# Changing an antibody's interface with a bacterial toxin

The target is a bacterial toxin, modelled with this sequence: MKKLIVSPPARADLREIWDYIAGDSLNAADTLSETFYEKFELLRATPEAGRQRSDLKSSLRSFPVGRYVIFYRVSDGAIEIVRVLHGARDVDSLFG

The binder is an antibody Fv that starts as: VH: EVTLKESGPALVKPTQTLTLTCTFSGFSLTTKFIGVGWIRQPPGKALEWLANIDSYDLKDYNPSLKNRLTISKDTSKNQVVLTMTNMDPVDTATYYCARDDLLKTDVWGQGTMVTVSS VL: DIQMTQSPSSLSASVGDRVTITCLASEDNLVFLAWYQQKPGKAPKLLIYAADNLESGVPSRFSGSGSGTDYTLTISSLQPEDFATYYCQQNSLVPDTFGGGTKVEIK

This is the structural model for those sequences.
């Protein structure tokens, strides 16, 4: 079974999203956070579920969750969650 | 105080392109997680979401209106522009722009009525 | 797309009545559901966001509840100014989608 790694940048993304939503609704913030981790587990079990994003960076993949996009990499031993963004189209500088 | 106002033509002929401008104040489209969306409402009918653009330049469109919509922003002018091609009488509606974020659409413009007829 | 089925399509009630409007989603909204009030000739006004959070300035007689696919707007004691059409909206998945509306008429 592949190891799930949530990178420091992705942990920061998740915290920022959670803090913003939780300022108004703890229930919505927690529900969305649980959904992200459910999708991380889906990607660990089915690494090819996301779209290839070689246009941004080699070996990068993306997977949508509502208005958000999970960016991740697959290796022999791990799934690495690289970023979780609310779907910014101009992300080239983030992966540069 | 946050305000948004729609501007554009009140009358458009079938097949023409509609261009609507949303001019807003009291917030900036450089603020994290803030966006502006467009919603329309045909007379006597339900609301229909059209498109959104946010501070990261993320653009989302209603897929039922495929390839007819383009949204853009000019952050320096506090404006968002919606373009809708190939207008038809069924597109007759009041068009609203509104501010949104990750949770809610909290401030709406007054709306602008657009009639599509020969 | 998440389809929103709102019921009833219209209702009549007396001042002081408890009014309940429901919204059923074809898929889980993750509690990202809002309620709006719209009066004739006016833009919609946000009442409730994230299923149960009251927007600032909205009277406490309005409340929201629900999760998953089932959501409810309640007006605990209907007032004459509550004459309006009410809409639910999900903003969990693109495209955002609205219910068909519930017209509330006062007897």
């Amino acid at each position: 079974m592949k190891k799930l790694i949530v990178s420091p940048p992705a942990r920061a993304d998740l915290r920022e999203i959670w803090d913003y939503i939780a300022g108004d609704s703890l229930n919505a913030a927690d529900t969305l956070s649980e959904t992200f981790y459910e999708k991380f587990e889906l990607l660990r079990a089915t690494p090819e579920a996301g779209r290839q994003r070689s246009d941004l960076k080699s070996s990068l993949r993306s997977f949508p969750v509502g208005r958000y996009v999970i960016f991740y990499r697959v290796s022999d031993g791990a799934i690495e969650i690289v970023r979780v963004l609310h779907g910014a189209r101009d992300v080239d500088s983030l992966f540069g | 105080e946050v305000t948004l106002k729609e501007s554009g033509p009140a009358l458009v002929k079938p097949t023409q392109t509609l261009t609507l401008t949303c001019t807003f104040s009291g917030f900036s489209l450089t603020t994290k997680f803030i966006g502006v969306g467009w919603i329309r409402q045909p007379p006597g009918k339900a609301l229909e979401w059209l498109a959104n653009i946010d501070s990261y330049d993320l653009k989302d469109y209603n897929p039922s209106l495929k390839n007819r919509l383009t949204i853009s922003k000019d952050t320096s002018k506090n404006q968002v522009v919606l373009t809708m091609t190939n207008m038809d009488p069924v597109d007759t509606a009041t068009y609203y722009c509104a501010r949104d974020d990750l949770l809610k659409t909290d401030v709406w413009g007054q709306g602008t009525m657009v009639t599509v007829s020969s | 797309d998440i389809q929103m089925t709102q019921s009833p399509s219209s209702l009549s009630a007396s001042v002081g009545d408890r009014v309940t409007i429901t919204c059923l989603a074809s898929e889980d909204n993750l509690v990202f559901l809002a309620w709006y009030q719209q009066k004739p000739g006016k833009a919609p006004k946000l009442l409730i966001y994230a299923a149960d959070n009251l927007e600032s300035g909205v009277p406490s007689r309005f409340s929201g509840s629900g999760s998953g696919t089932d959501y409810t707007l309640t007006i605990s004691s209907l007032q004459p100014e509550d004459f309006a059409t009410y809409y639910c909206q999900q903003n969990s998945l693109v495209p955002d989608t609205f219910g068909g509306g519930t017209k509330v008429e006062i007897k």

The site combines helical residues (including E16, Y20, I21, D24, A28 and L32), strand residues (V65, Y68, H86) and loop residues (including G66, R67 and R89). Antibody residues are marked HC (heavy chain) or LC (light chain), and unmarked residues belong to the toxin. Numbering is sequential along each chain. All structures and outcomes come from computation, not from experiment.

## Design 1: HC K32S + LC A50S

HC K32 in CDR-H1 forms a salt bridge with E16, while LC A50 in CDR-L2 grazes S25 and A28. What happens when both become serine?

Result: Predicted binding is much weaker, and no reliable pose emerges. Losing the charge pair is a plausible cause, but neither change is tested alone.

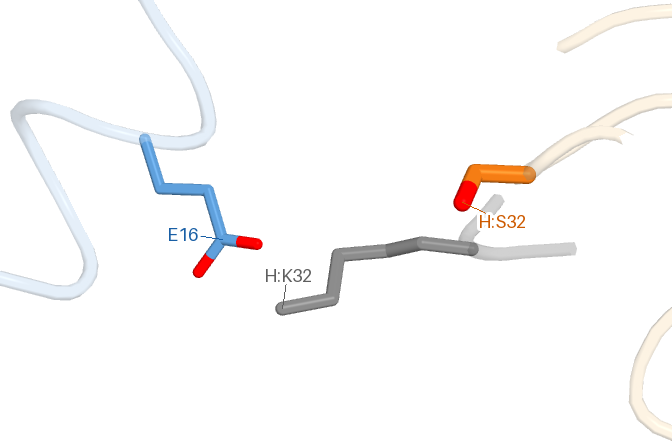
HC K32S near E16, with the old side chain gray, the new one orange and target residues blue. Here and below, any dashes link polar atoms that lie close in one sampled model; a bond that most other predictions lack is treated as absent in the text.

## Design 2: HC I34V + LC L30I

HC I34 in CDR-H1 brushes Y20, and LC L30 in CDR-L1 rests against T31 and T35. How do valine and isoleucine fare in their places?

Result: The calculation strongly disfavors the pair and cannot place the antibody confidently. Both side chains remain hydrophobic, so size or branching may matter.

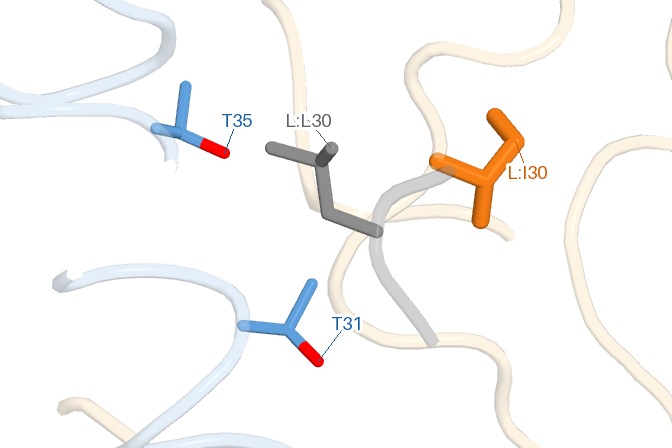
LC L30I near T31 and T35, overlaid on the earlier design's pose.

## Design 3: LC F32T + LC A50S

LC F32 in CDR-L1 lies against I21, A28 and L32, and LC A50 skims S25 and A28. What do two small hydroxyl-bearing residues do here?

Result: Predicted binding is far weaker, with no dependable pose. Threonine probably cannot cover the ring's hydrophobic patch, although the serine may also contribute.

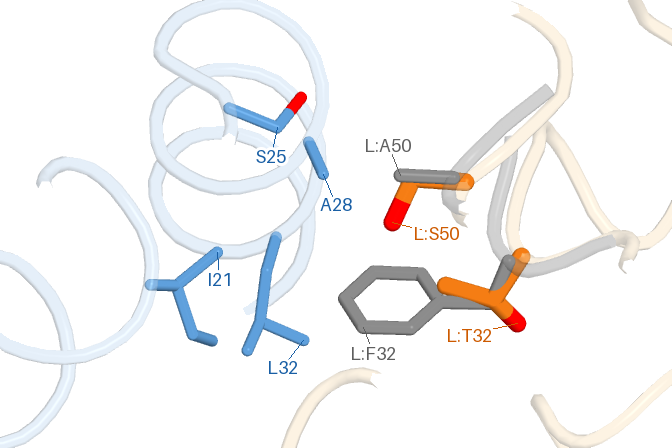
LC F32T + LC A50S near I21, S25, A28 and L32, overlaid on the earlier pose.

## Design 4: HC G35Y + LC L30I

HC G35 in CDR-H1 has no steady target contact, whereas LC L30 meets T31 and T35. What follows from tyrosine and isoleucine here?

Result: This design is strongly disfavored by the calculation, and its placement is uncertain. Tyrosine may crowd its neighbors, but LC L30I, shared with design 2, is also suspect.

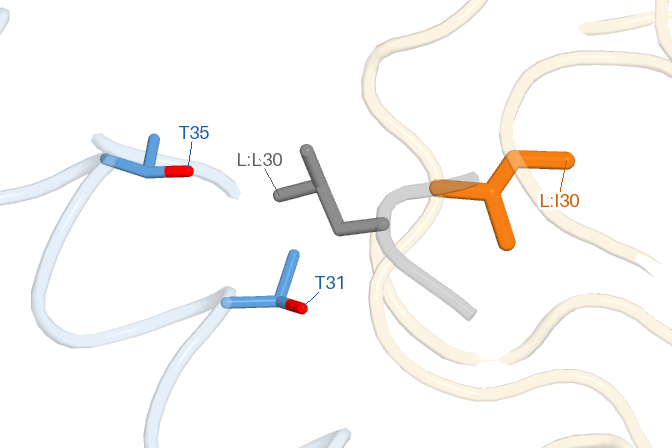
LC L30I beside T31 and T35, superimposed on the earlier pose.

## Design 5: HC Y56E

HC Y56 in CDR-H2 makes only glancing contact with R89 and D90. How does glutamate compare?

Result: Predicted binding is stronger, and the change is carried forward. Glutamate makes no steady contact, while HC L58 loses G87 and LC N53 loses its hydrogen bond to S25. These contacts do not explain the gain, though attraction to R89 might.

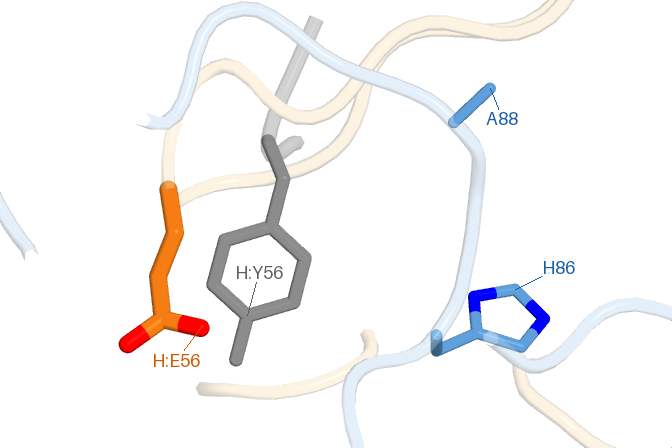
HC Y56E with H86 and A88.

## Design 6: LC L30Y + LC N91R

LC L30 contacts T31 and T35, and LC N91 in CDR-L3 just reaches R67. What is the effect of enlarging both?

Result: The calculation disfavors this relative to design 5. Tyrosine keeps only T35. The new arginine touches R67 and hydrogen-bonds to it through the backbone, but the neighboring positive charges may repel.

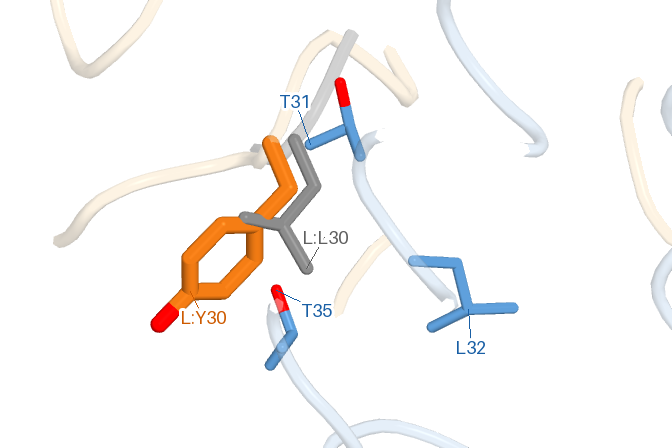
LC L30Y with T31, L32 and T35.

## Design 7: HC D101F

HC D101 in CDR-H3 sits against Y20 and hydrogen-bonds to it. What if it becomes phenylalanine?

Result: Predicted binding is much weaker, and the pose is unresolved. The ring cannot make that hydrogen bond and may be too bulky.

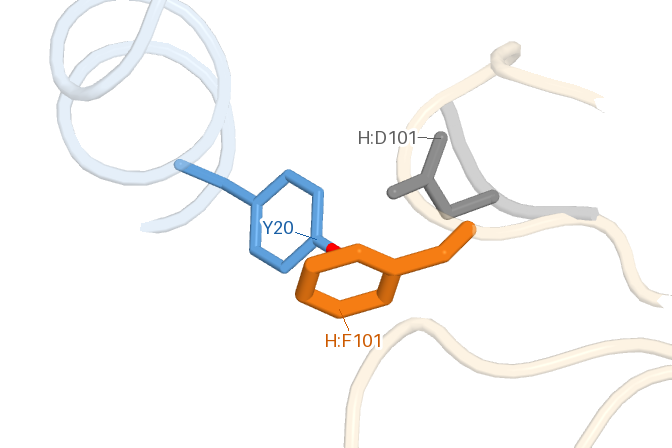
HC D101F beside Y20, overlaid on the earlier pose.

## Design 8: LC A50Y

LC A50 lightly touches S25 and A28. How does a large aromatic side chain fare there?

Result: It is strongly disfavored by the calculation, which finds no trustworthy pose. There is probably too little room for tyrosine.

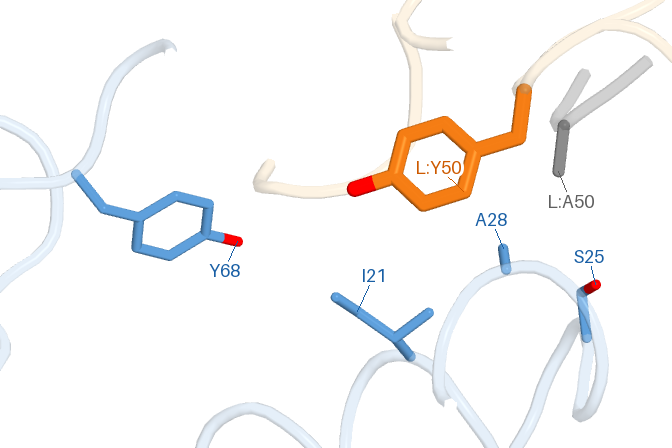
LC A50Y with I21, S25, A28 and Y68.

## Design 9: HC D60S + HC L102P

HC D60 in CDR-H2 grazes R67 and G87, while HC L102 in CDR-H3 nestles against Y20, I21 and H86. What do serine and proline do?

Result: Predicted binding is weaker. Serine has no steady contact, proline misses I21, and LC V94 loses R67. Reduced hydrophobic coverage may be responsible, though the changes are not separated.

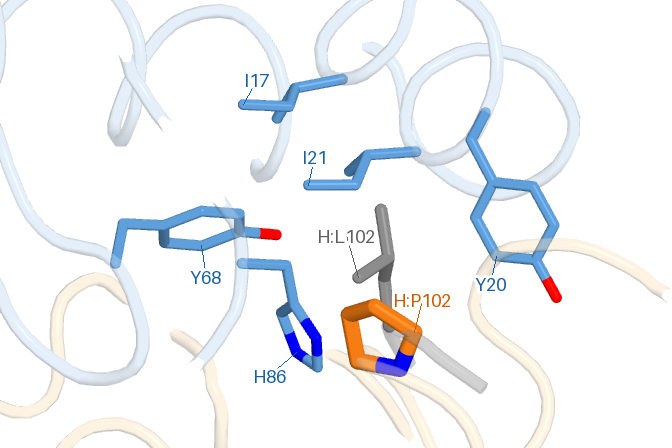
HC L102P with I17, Y20, I21, Y68 and H86.

## Design 10: HC D100A + LC S92F

HC D100 in CDR-H3 lacks steady target contact, and LC S92 in CDR-L3 shares a backbone-to-backbone hydrogen bond with R67. What if both become nonpolar?

Result: The calculation favors the pair, making this the best design so far. Phenylalanine keeps the backbone bond and covers V65 and G66. Alanine makes no steady contact, but HC K104 gains a salt bridge with D24. Either gain could help.

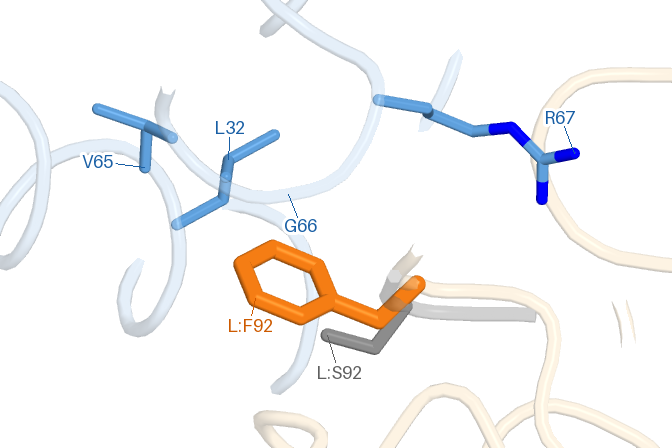
LC S92F with L32, V65, G66 and R67.

## Design 11: LC F92N

LC F92 now covers V65 and G66 and bonds to the R67 backbone. How does asparagine compare?

Result: Predicted binding is weaker. The backbone bond survives and LC N53 regains S25, but the V65 and G66 packing disappears and LC F32 loses I21. This suggests that the ring itself contributes.

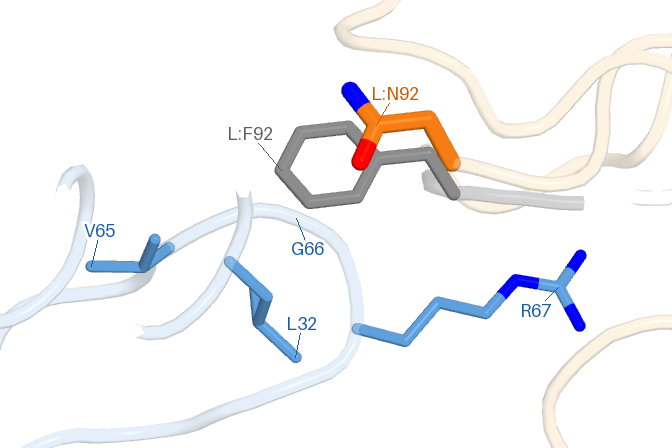
LC F92N with L32, V65, G66 and R67.

## Design 12: LC F92Y

What happens if the LC F92 ring, lying on V65 and G66, gains a hydroxyl?

Result: Predicted binding is about the same, so phenylalanine stays. Tyrosine preserves the contacts and hydrogen-bonds to the G66 backbone, and LC N53 regains S25. The added bonds may only repay the cost of displacing water.

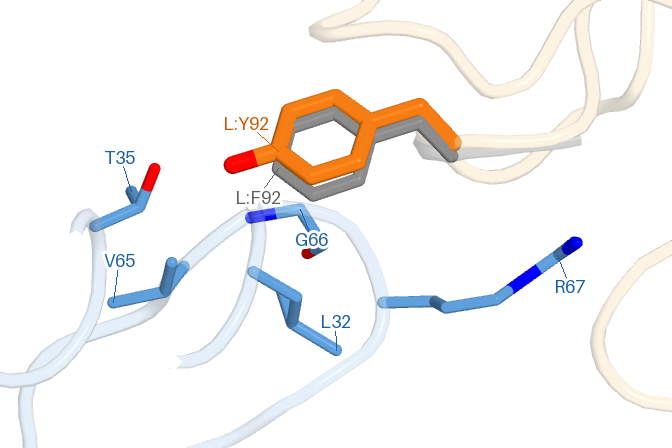
LC F92Y with L32, T35, V65, G66 and R67.

## Design 13: HC F33Y + LC N29I

HC F33 in CDR-H1 leans on E16, I17 and Y20, while LC N29 in CDR-L1 has no steady contact. How do tyrosine and isoleucine fare?

Result: Predicted binding is stronger, and both changes are kept. Tyrosine hydrogen-bonds to E16 and contacts Y20 and H86, and LC N53 regains S25. The hydroxyl plausibly helps, though the isoleucine, also without steady contact, could act indirectly.

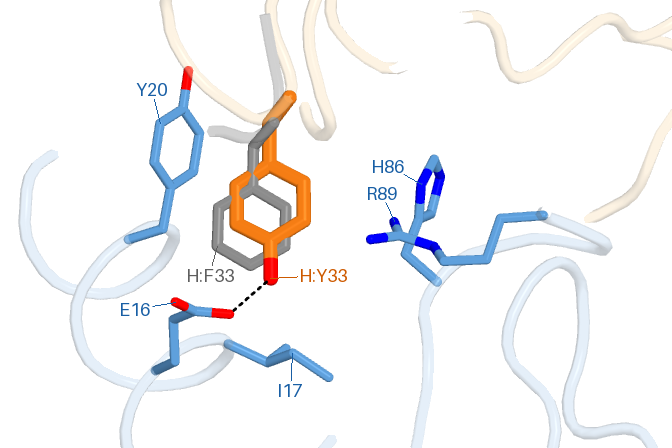
HC F33Y with E16, I17, Y20, H86 and R89.

## Design 14: HC Y33Q + LC F92Y

HC Y33 engages E16, Y20 and H86, and LC F92 meets V65, G66 and R67. What follows from glutamine and tyrosine?

Result: The pair is disfavored by the calculation relative to design 13. Glutamine keeps only Y20, and although it and HC K32 gain backbone hydrogen bonds there, HC D101 loses Y20. Tyrosine bonds to G66 but misses V65. Since LC F92Y alone is neutral in design 12, HC Y33Q is the likelier cause.

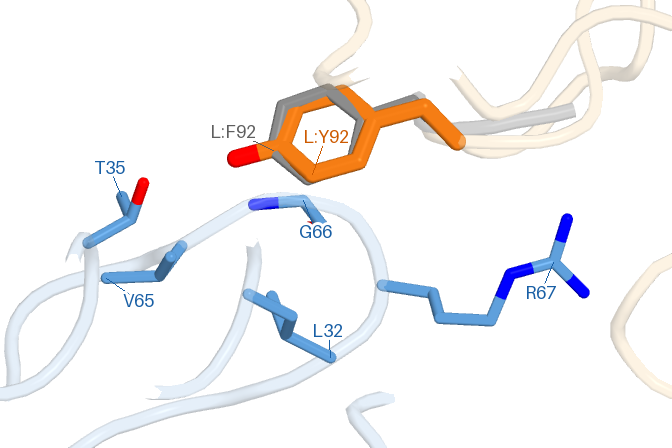
LC F92Y beside L32, T35, V65, G66 and R67.

## Design 15: LC D96T

LC D96 in CDR-L3 forms a salt bridge with R67. What does uncharged threonine do?

Result: Predicted binding is essentially unchanged, and aspartate stays. The bridge disappears, as does the contact of LC V94 with R67. Perhaps this charge pair gains little over interacting with water.

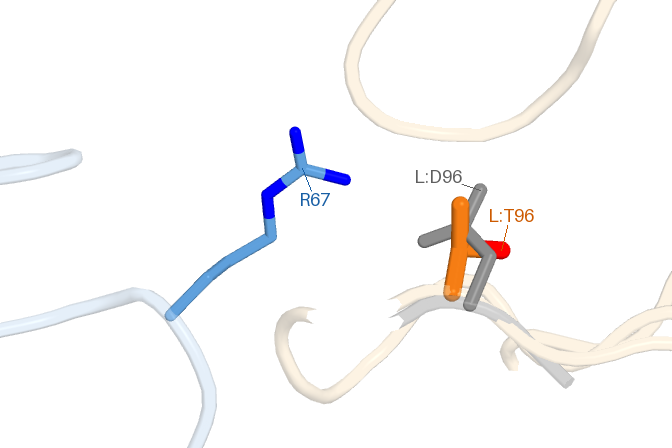
LC D96T beside R67.

## Design 16: HC L102F

HC L102 fits against Y20, I21 and H86. How does a larger hydrophobic residue compare?

Result: The calculation disfavors it. Phenylalanine keeps those partners and adds Y68, but LC F32 loses A28. The extra bulk may shift the neighboring light-chain packing.

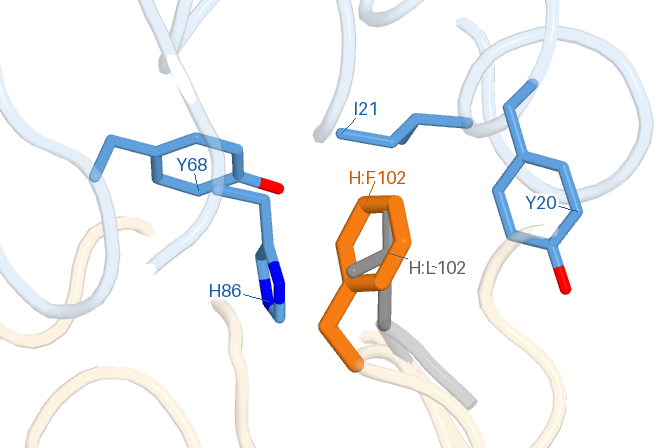
HC L102F with Y20, I21, Y68 and H86.

## Design 17: HC L103Y + LC N53W

HC L103 in CDR-H3 touches I21 and D24, and LC N53 in CDR-L2 hydrogen-bonds to S25. What if both become aromatic?

Result: Predicted binding is far weaker. The new tyrosine reaches Y20 and hydrogen-bonds to D24, as does LC Y49. Tryptophan trades S25 for D24, and LC F32 loses A28. Crowding around D24 may outweigh the added contacts.

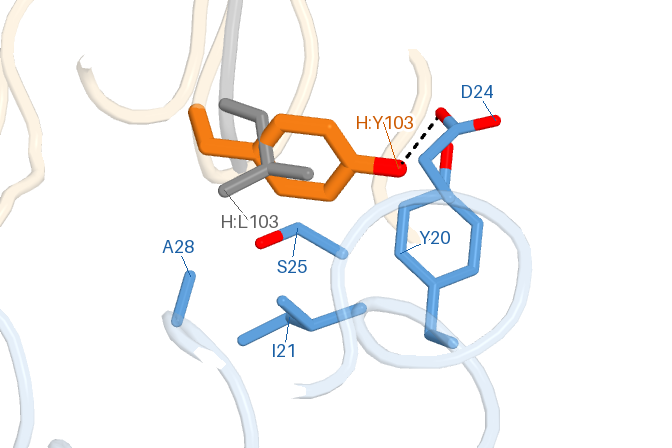
HC L103Y with Y20, I21, D24, S25 and A28.

## Design 18: HC D101A + LC V31W

HC D101 bonds to Y20 and lies near the like-charged D24, while LC V31 in CDR-L1 touches A28. What do alanine and tryptophan do?

Result: The calculation strongly disfavors them. Alanine scarcely reaches Y20, and tryptophan spreads over N27, A28 and T31. HC Y33 loses its E16 bond, HC K104 its D24 bridge and LC F32 its A28 contact, suggesting a wider disturbance that either change could cause.

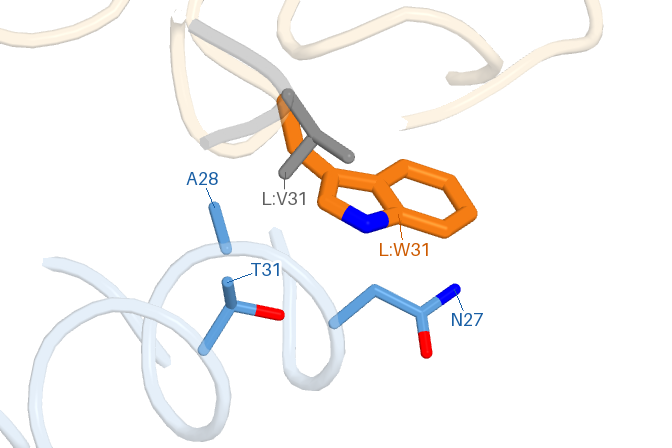
LC V31W with N27, A28 and T31.

## The best design and what this target wants

Design 13 is best overall, with much stronger predicted binding than the start. It carries HC F33Y + HC Y56E + HC D100A + LC N29I + LC S92F. In its confidently modelled interface, HC E56 forms a salt bridge with R89.

Its sequence is: VH: EVTLKESGPALVKPTQTLTLTCTFSGFSLTTKYIGVGWIRQPPGKALEWLANIDSEDLKDYNPSLKNRLTISKDTSKNQVVLTMTNMDPVDTATYYCARADLLKTDVWGQGTMVTVSS VL: DIQMTQSPSSLSASVGDRVTITCLASEDILVFLAWYQQKPGKAPKLLIYAADNLESGVPSRFSGSGSGTDYTLTISSLQPEDFATYYCQQNFLVPDTFGGGTKVEIK

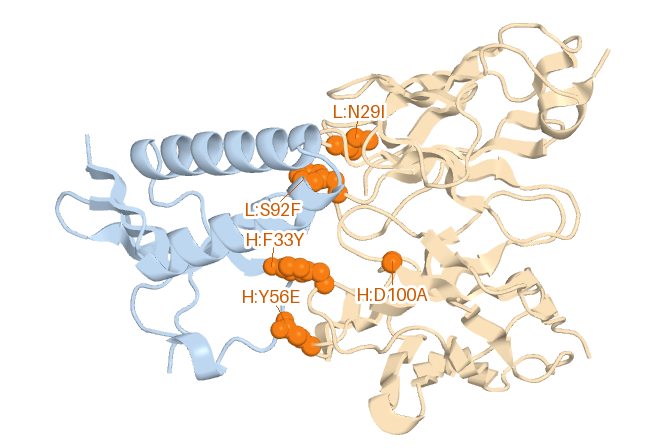
The whole complex, with the target pale blue, the binder pale orange and side chains that differ from the start as orange spheres.

The predictions favor closely fitted hydrophobic side chains over the toxin's helices: leucines at HC 102 and HC 103 around I21, phenylalanine at LC 32 against I21, A28 and L32, and leucine at LC 30 beside T31 and T35. Over V65 and G66, they favor phenylalanine or tyrosine at LC 92.

The favored polar partners are HC K32 and HC Y33 for E16, HC D101 for Y20, HC K104 for D24 and HC E56 for R89, while the LC D96 bridge to R67 appears dispensable. Several of these preferences rest only on paired changes or modelled contacts.

The predictions argue against bulky rings at LC 50, HC 101 and HC 102, and more tentatively against positive charge beside R67. Extra contacts are not favored when existing ones, such as LC F32 on A28, are lost in exchange.